The starting design is a 93-residue minibinder that lays two helices against its target, a PadR family transcriptional regulator from an Aquificota bacterium. All structures and binding outcomes here are computed predictions, not measurements.

Target sequence: MEVTVGPHGWGYGGGWGKRGEWMALWVLVMVAEGPVHGYEILTRLREAGIPLNPGTLYRTLRTLEAQGLVESRWVMCGGPARRLYRITPQGWAHLRELRDLLQEQKRALEEVMERINKLG

Starting design: EEEEEEEEEEIEELLDLEDEFTFLFDVIFHFIEKNPGKAAKKLSKEARGLLEEILKAEETASVSELIKLYKKFIKELKKLFADFLKEVKKENQ

A model of the two together, with the target as the first chain:
Amino acid sequence: MEVTVGPHGWGYGGGWGKRGEWMALWVLVMVAEGPVHGYEILTRLREAGIPLNPGTLYRTLRTLEAQGLVESRWVMCGGPARRLYRITPQGWAHLRELRDLLQEQKRALEEVMERINKLG
Amino acid sequence: EEEEEEEEEEIEELLDLEDEFTFLFDVIFHFIEKNPGKAAKKLSKEARGLLEEILKAEETASVSELIKLYKKFIKELKKLFADFLKEVKKENQ
């Protein structure tokens, strides 16, 4: 299994064993799908079969914001305030790099599987 | 050297409190949406007041002062939320 390194050390062999990096990828993707608050991300993670406790999620969002990949603001519209998160241009660039790395891993896996299948 | 380590520990504590504060608002919003009414309006107003006060304090307060304020307001917010839940539970029984 080839280990691939992303901008922040993402790798297949390490990625599956490093829960924080995998969760950060999912969180960033969900923020990129549109401006969102943290509770909605929790719901979407659960629906995707990737449950995350709230403390870990909000820490992940804070870390992504500190890295400049996500930004947030408080929105006060007639009810209790809520914190709205959105992806930044740097976050989009980060996602494109991750997508390219994941596509290369997918191609490599497909080639290995094809060669195994030919062996019998 | 000791002063730098203590400052870093305080900053980490403040950041954890901010995370907890943010989560509480999301939880409150979720429950208010499902249980509208006078209790929900009261909780909304009081929670918004606490947020406005903290945001204003962040302009001038020290890290140590913000830690104390976040701890106070998280405790108060949890009590307000618990009172709201009791009111909703009574209405559903």
């Amino acid at each position: 299994m080839e280990v691939t390194v992303g901008p922040h050390g993402w790798g297949y062999g390490g990625g599956w064993g490093k829960r924080g990096e995998w969760m950060a990828l999912w969180v960033l993707v969900m923020v990129a799908e549109g401006p969102v608050h943290g509770y909605e991300i929790l719901t979407r993670l659960r629906e995707a079969g990737i449950p995350l406790n709230p403390g870990t999620l909000y820490r992940t969002l804070r870390t992504l914001e500190a890295q400049g990949l996500v930004e947030s603001r408080w929105v006060m519209c007639g009810g209790p305030a809520r914190r709205l998160y959105r992806i930044t241009p740097q976050g989009w660039a980060h996602l494109r790099e991750l997508r390219d790395l994941l596509q290369e891993q997918k191609r490599a896996l497909e080639e290995v599987m094809e060669r195994i299948n030919k062996l019998g | 050297e000791e002063e730098e380590e203590e400052e870093e520990e305080e900053i980490e504590e403040l950041l954890d409190l901010e995370d907890e504060f943010t989560f509480l608002f999301d939880v409150i919003f979720h429950f208010i949406e499902k249980n509208p009414g006078k209790a929900a309006k009261k909780l909304s107003k009081e929670a918004r007041g606490l947020l406005e006060e903290i945001l204003k304090a962040e302009e001038t307060a020290s890290v140590s002062e913000l830690i104390k304020l976040y701890k106070k307001f998280i405790k108060e917010l949890k009590k307000l939320f618990a009172d709201f839940l009791k009111e909703v539970k009574k209405e559903n029984q």

The binder's first helix runs from target Arg62, across Tyr58 and Tyr39, to Pro80. The second covers target Trp74 and the loop that follows it. Below, residues belong to the binder unless marked as the target's, and the baseline is the best design so far.

## Candidate 1

Asp26, which hydrogen-bonds to target Tyr58 and the Gly38 backbone and touches target Tyr39, undergoes p.Asp26Val. Predicted binding is severely impaired. No reliable pose emerges, plausibly because valine cannot accept those hydrogen bonds.

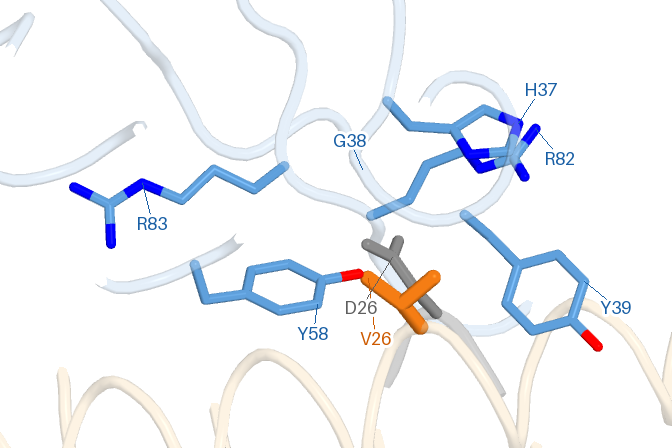
The p.Asp26Val variant overlaid on the baseline pose, with the old side chain gray, the new orange, and target residues including Gly38, Tyr39 and Tyr58 blue. Each close-up shows one of several predicted models, with close polar atoms joined by dashes; the text follows the consensus of the predictions, so the two can differ.

## Candidate 2

The mutation p.Thr22Ile replaces a threonine nestled among target Tyr58, Trp74 and Arg83. The result is greatly improved predicted binding, and this becomes the baseline. Isoleucine keeps the same neighbours and probably suits their aromatic rings better than a hydroxyl does.

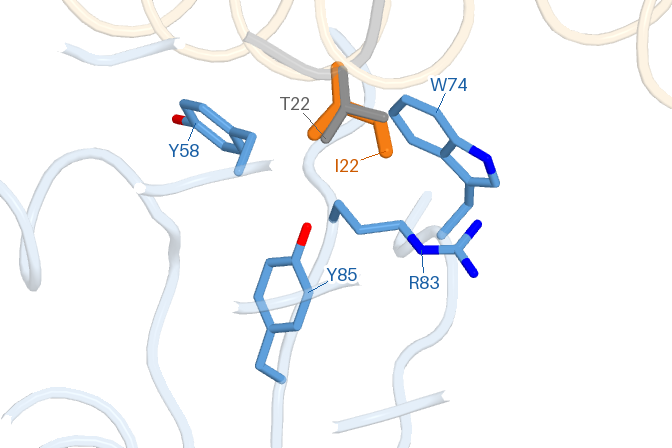
The p.Thr22Ile site with target Tyr58, Trp74, Arg83 and Tyr85.

## Candidate 3

In p.Glu1Gly/p.Ile11Lys/p.Phe29Tyr/p.Arg48Glu, the first two sites lack steady contacts, Phe29 touches target Pro80 and Arg82, and Arg48 hydrogen-bonds to the target's Gly79 backbone. Introducing these brings a steep decline in predicted binding. The binder shifts: Lys11 meets target Met76, Tyr29 target Arg59, and Glu48 target Asn53 and Gly55. Losing the hydrogen-bond donor at position 48 may contribute, though no mutation is isolated.

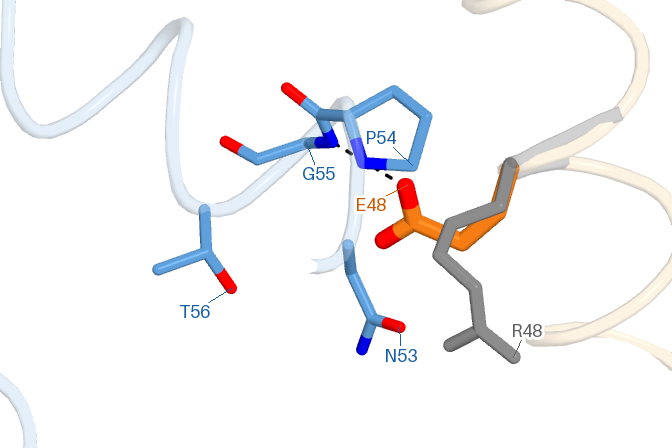
The p.Arg48Glu site with target Asn53 and Gly55, the old binder overlaid on the new pose.

## Candidate 4

With p.Leu51Trp, a leucine lying against target Trp74 and Met76 is enlarged. Modelled binding deteriorates. Tryptophan also reaches target Ala81, but Ser44, Arg48 and Leu55 lose their respective contacts with target Pro80, Gly79 and Trp74, suggesting that its bulk reseats the second helix.

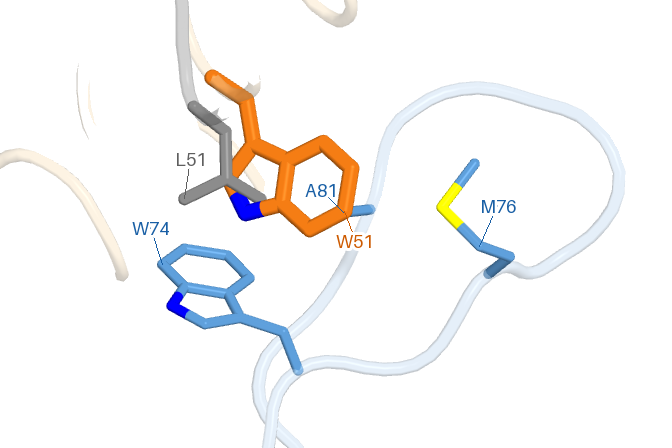
The p.Leu51Trp site with target Trp74, Met76 and Ala81.

## Candidate 5

The mutation p.Arg48Asn shortens the residue bonded to the target's Gly79 backbone. In predicted binding the variant is improved, and it becomes the baseline. Asparagine hydrogen-bonds to the backbone of both Gly79 and Ala81 on the target and rests against Pro80 between them. A compact amide, able to donate and accept, seems well matched to this loop.

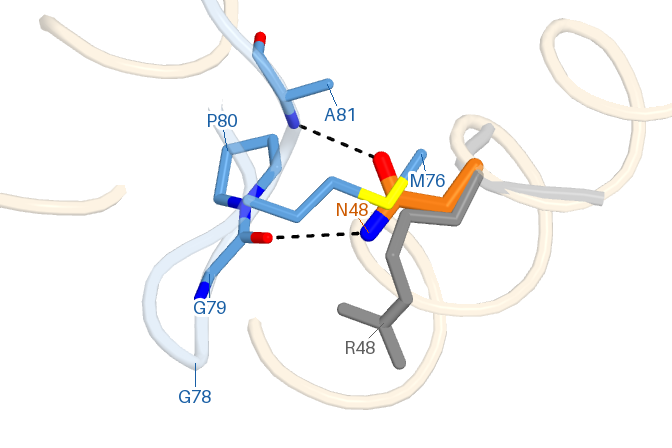
The p.Arg48Asn site with target Gly79, Pro80 and Ala81.

## Candidate 6

Ile22, set among target Tyr58, Trp74 and Arg83, is trimmed by p.Ile22Ala. The upshot is much poorer predicted binding. Alanine reaches only target Trp74, probably leaving the hollow underfilled.

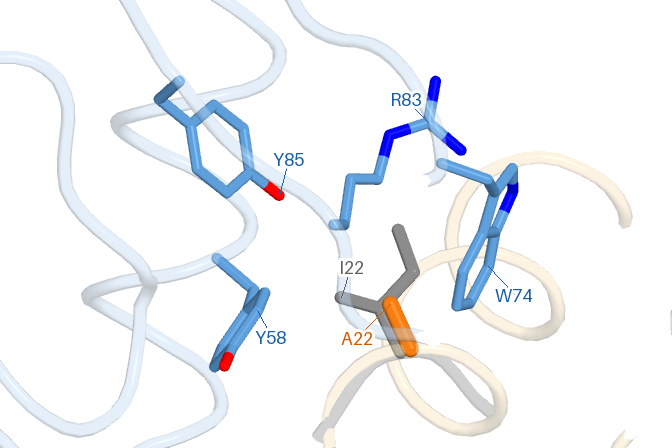
The p.Ile22Ala site with target Tyr58, Trp74 and Arg83.

## Candidate 7

The mutation p.Leu51Phe puts a ring where leucine meets target Trp74 and Met76. Introducing it produces a sharp decline in computed binding. Phenylalanine adds target Ala81, while Ser44 leaves target Pro80 and Leu55 leaves target Trp74. In this background, the losses may outweigh the gain.

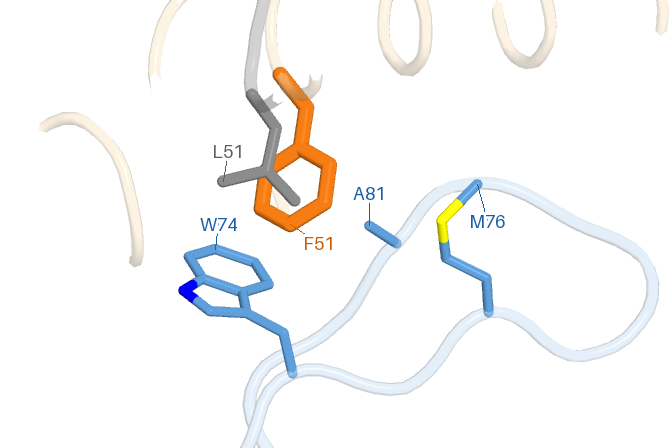
The p.Leu51Phe site with target Trp74, Met76 and Ala81.

## Candidate 8

Phe29, against target Pro80 and Arg82, gains a hydroxyl through p.Phe29Tyr. Predicted binding remains comparable, and the baseline stands. Tyrosine keeps both contacts, so this mutation alone is unlikely to explain candidate 3.

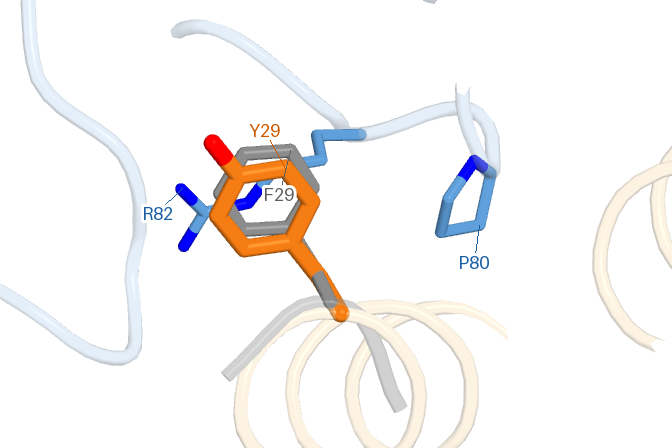
The p.Phe29Tyr site with target Pro80 and Arg82.

## Candidate 9

The mutation p.Leu51Ile moves the branch point of the side chain touching target Trp74 and Met76. The variant is impaired in modelled binding. Both contacts persist, but Leu55 parts from target Trp74, hinting that shape here affects how the helix sits.

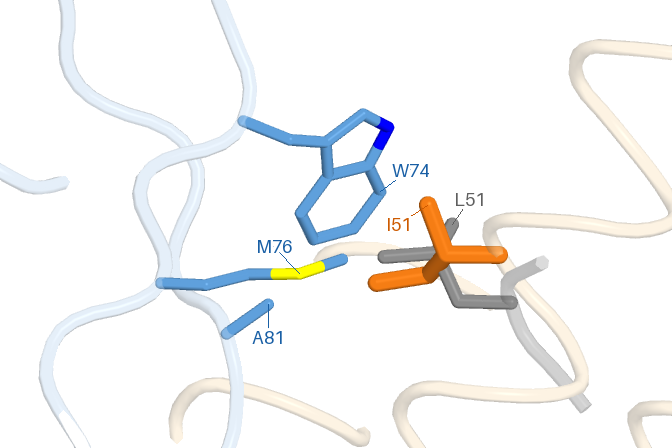
The p.Leu51Ile site with target Trp74, Met76 and Ala81.

## Candidate 10

Before p.Ile28Gln/p.Phe29Met/p.Glu52Lys/p.Leu55Lys, Ile28 touches target Pro80, Phe29 target Pro80 and Arg82, and Leu55 target Trp74, while Glu52 grazes target Met76. The net result is poorer predicted binding. Met29 and Lys55 keep their partners, but Gln28 and Lys52 disengage, and the salt bridge to target Arg82 passes from Asp26 to Glu33. Repulsion between Lys55 and nearby target Arg83 may add to the cost.

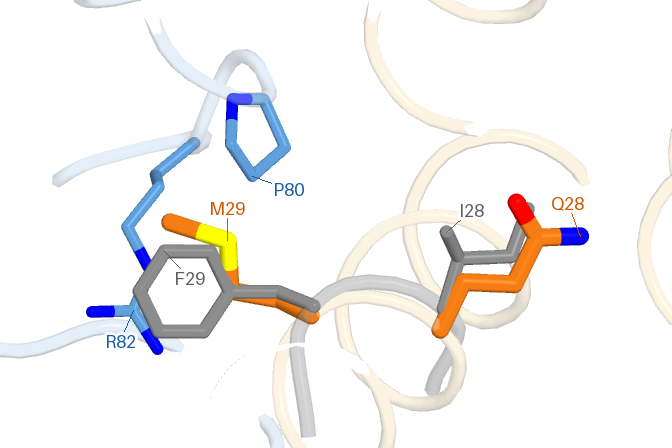
The p.Ile28Gln/p.Phe29Met sites with target Pro80 and Arg82.

## Candidate 11

The set p.Ile22Tyr/p.Phe23Tyr/p.Phe29Tyr/p.Asn35Phe alters Ile22 in its aromatic hollow, Phe23 against target Tyr39, Pro54 and Tyr58, Phe29 against target Pro80 and Arg82, and the unengaged Asn35. Together they bring a large decline in predicted binding. Tyr23 lacks the contact with target Tyr39, and salt bridges from Asp16 to target Arg62 and Asp26 to target Arg82 disappear. Tyr22 keeps its neighbours but may be too large for the space.

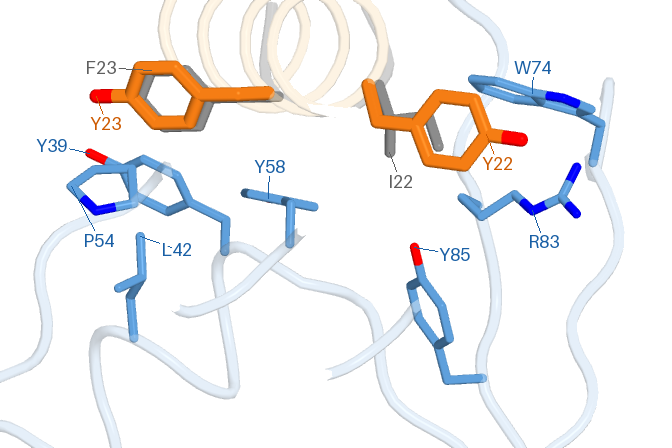
The p.Ile22Tyr/p.Phe23Tyr sites with target Tyr39, Pro54, Tyr58 and Trp74.

## Candidate 12

With p.Phe25Met, a flexible chain replaces the ring against target Trp74 and Ala81. Computed binding stays comparable, and the baseline is retained. Methionine touches both residues, suggesting that hydrophobic bulk suffices here.

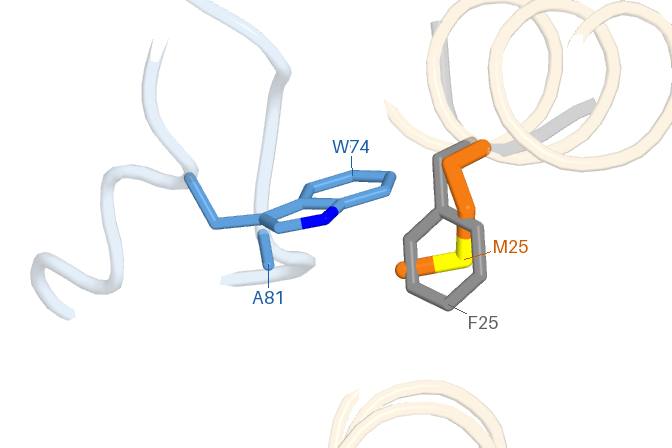
The p.Phe25Met site with target Trp74 and Ala81.

## Candidate 13

The combination p.Phe23Tyr/p.His30Val/p.Leu51Phe/p.Ala61Leu changes Phe23 against target Tyr39, Pro54 and Tyr58, His30 against target Tyr39, Leu51 against target Trp74 and Met76, and the unengaged Ala61. Predicted binding improves, and all four mutations enter the baseline.

Tyr23 and Val30 keep their partners, Phe51 adds target Ala81, and Leu61 stays off the interface. Glu12 gains a salt bridge to target Arg62, although Leu55 again leaves target Trp74. Since p.Leu51Phe alone is strongly unfavourable, its effect appears to depend on its companions, but the contacts do not reveal how.

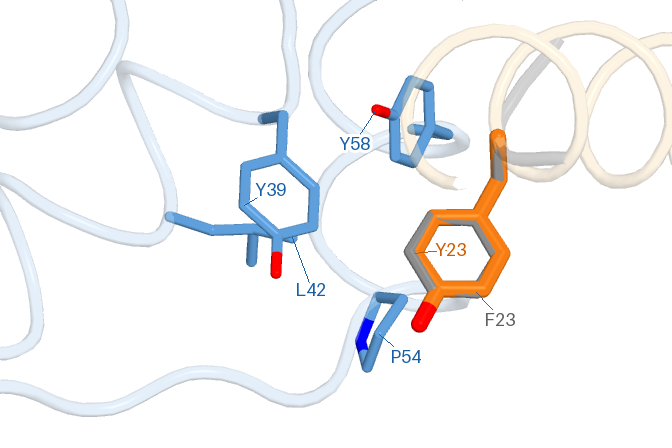
The p.Phe23Tyr site with target Tyr39, Leu42, Pro54 and Tyr58.

## Candidate 14

Before p.Leu15Ile/p.Val27Phe/p.Phe29Ile/p.Val30Phe, Leu15 touches target Arg62, both valines target Tyr39, and Phe29 target Arg82. The outcome is far poorer modelled binding. These contacts survive and Ile29 adds target Pro80, but target Arg62 trades salt bridges with Glu12 and Asp16 for one with Glu18. That exchange, or crowding by the new rings, could be responsible.

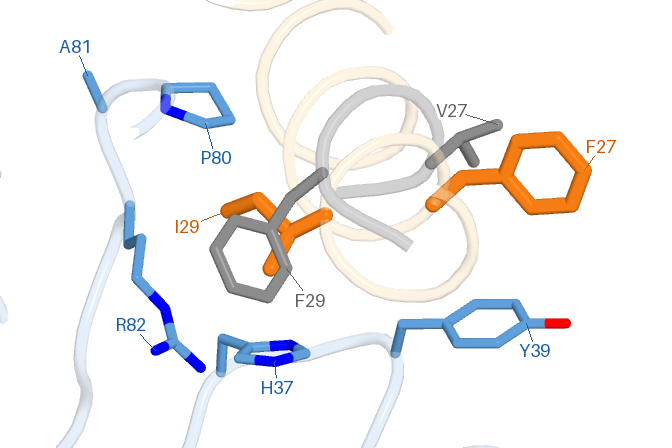
The p.Val27Phe/p.Phe29Ile sites with target Tyr39, Pro80 and Arg82.

## Candidate 15

The set p.Glu12Leu/p.Asp19Ile/p.Ile22Gly/p.Tyr23Trp replaces two acids paired with target Arg62 and two residues flanking target Tyr58. Introducing it causes a steep fall in predicted binding. The model finds no dependable placement. Lost charge pairing and an emptied hollow at position 22 are plausible, unseparated causes.

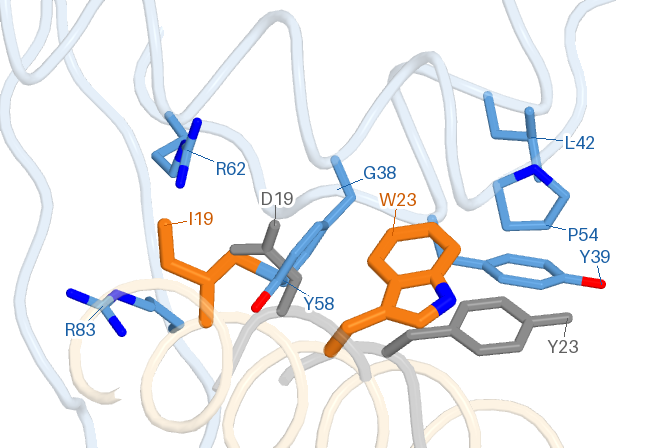
The p.Asp19Ile/p.Tyr23Trp sites with target Tyr39, Pro54, Tyr58 and Arg62.

## Candidate 16

The mutation p.Glu33Lys reverses the charge of a residue with no lasting target contact. Predicted binding deteriorates severely, and the pose becomes uncertain. Direct contacts do not explain this, though lysine may be repelled by the arginine-rich target surface.

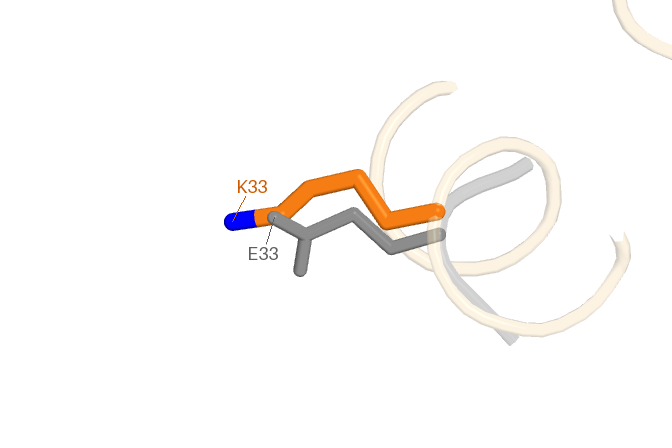
The p.Glu33Lys variant overlaid on the baseline pose, with no target residue near enough to draw.

## Candidate 17

The combination p.Tyr23Val/p.Phe25Leu/p.Val30Tyr/p.Asn48Lys alters two neighbours of target Tyr39, the ring against target Trp74 and Ala81, and the amide bonded to the target loop. Computed binding is heavily impaired, with no trustworthy pose. Losing the ring at position 23 and the asparagine's paired hydrogen bonds may both matter.

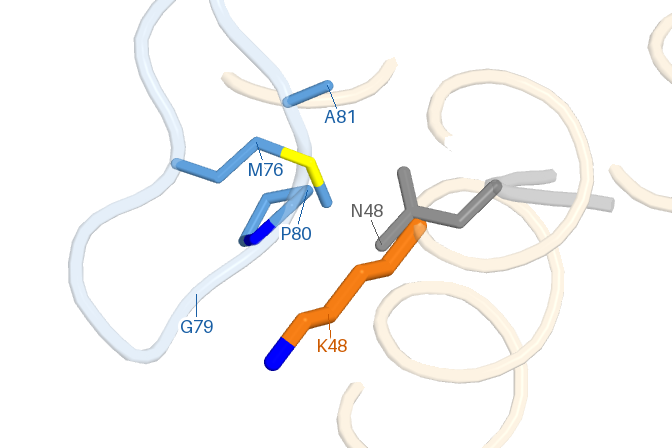
The p.Asn48Lys site with target Met76, Gly79, Pro80 and Ala81.

## Candidate 18

Here p.Leu15Ile alone changes the leucine lying against target Arg62. The result is poorer predicted binding. Isoleucine keeps that contact, but the arginine again exchanges Glu12 and Asp16 for Glu18 and no longer nestles against Asp19. Branching near the backbone seems enough to disturb this network, which may partly explain candidate 14.

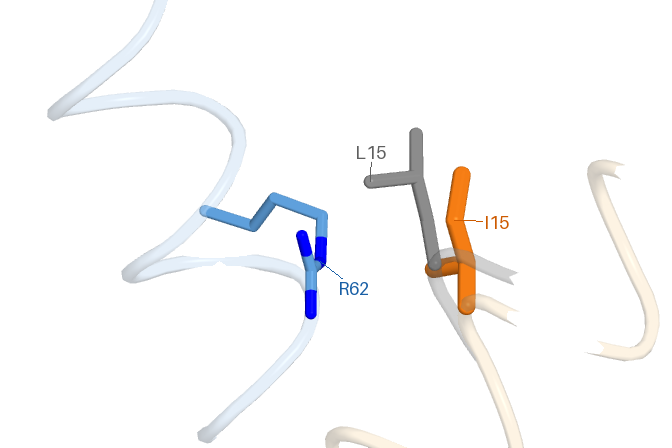
The p.Leu15Ile site with target Arg62.

## Candidate 19

Before p.Asp26Tyr/p.Phe29Asp/p.Val30Leu/p.Ser44Lys, Asp26 bonds to target Tyr58, Arg82 and the Tyr39 backbone, while the other three touch target Arg82, Tyr39 and Pro80, respectively. Introducing these gives a large decline in predicted binding, and no convincing complex forms. Losing Asp26 is a likely contributor, given candidate 1.

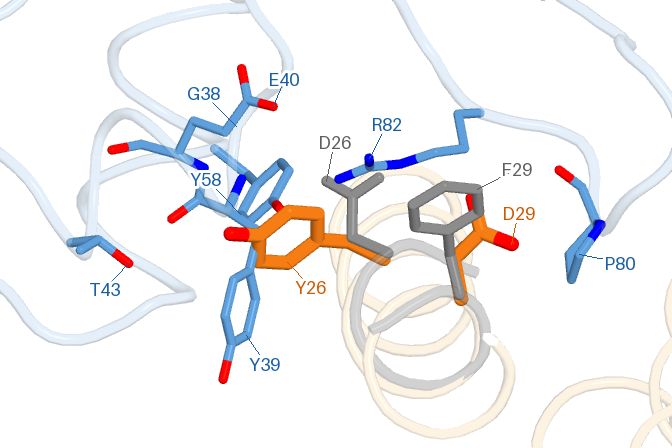
The p.Asp26Tyr/p.Phe29Asp sites overlaid on the baseline pose, with target Tyr39, Tyr58, Pro80 and Arg82.

## The resulting design

The best design is candidate 13, carrying p.Thr22Ile/p.Phe23Tyr/p.His30Val/p.Arg48Asn/p.Leu51Phe/p.Ala61Leu. Its predicted binding is far better than the starting design's, and its interface is modelled with confidence.

Final sequence: EEEEEEEEEEIEELLDLEDEFIYLFDVIFVFIEKNPGKAAKKLSKEANGLFEEILKAEETLSVSELIKLYKKFIKELKKLFADFLKEVKKENQ

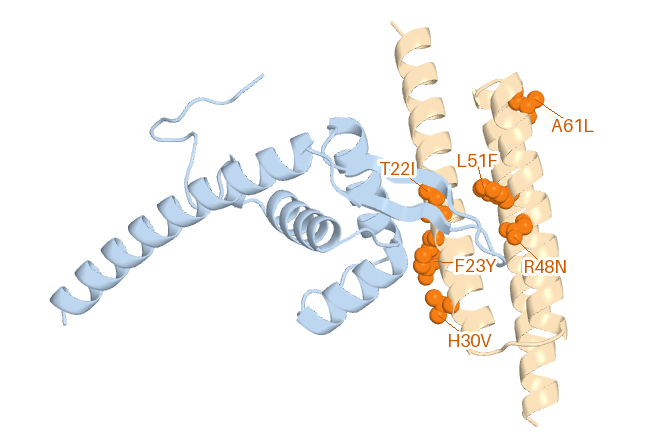
The final complex, with the target pale blue, the binder pale orange and side chains that differ from the start as orange spheres.

## What the target favours

The predictions favour a mid-sized hydrophobe, isoleucine, at position 22 between target Tyr58 and Trp74. They also favour two short polar anchors: Asp26 for target Tyr58, Arg82 and the Tyr39 backbone, and Asn48 for the target's Gly79 and Ala81 backbone. Around target Arg62, they prefer Leu15 with acids at positions 12, 16 and 19.

Position 25 accepts phenylalanine or methionine, and position 29 phenylalanine or tyrosine. Tyr23, Val30 and Phe51 are supported only as a group with Leu61, since every lone replacement of Leu51 lowers predicted binding. The models argue against shrinking position 22, removing Asp26 and making position 33 positive, even though it has no steady contact with the target.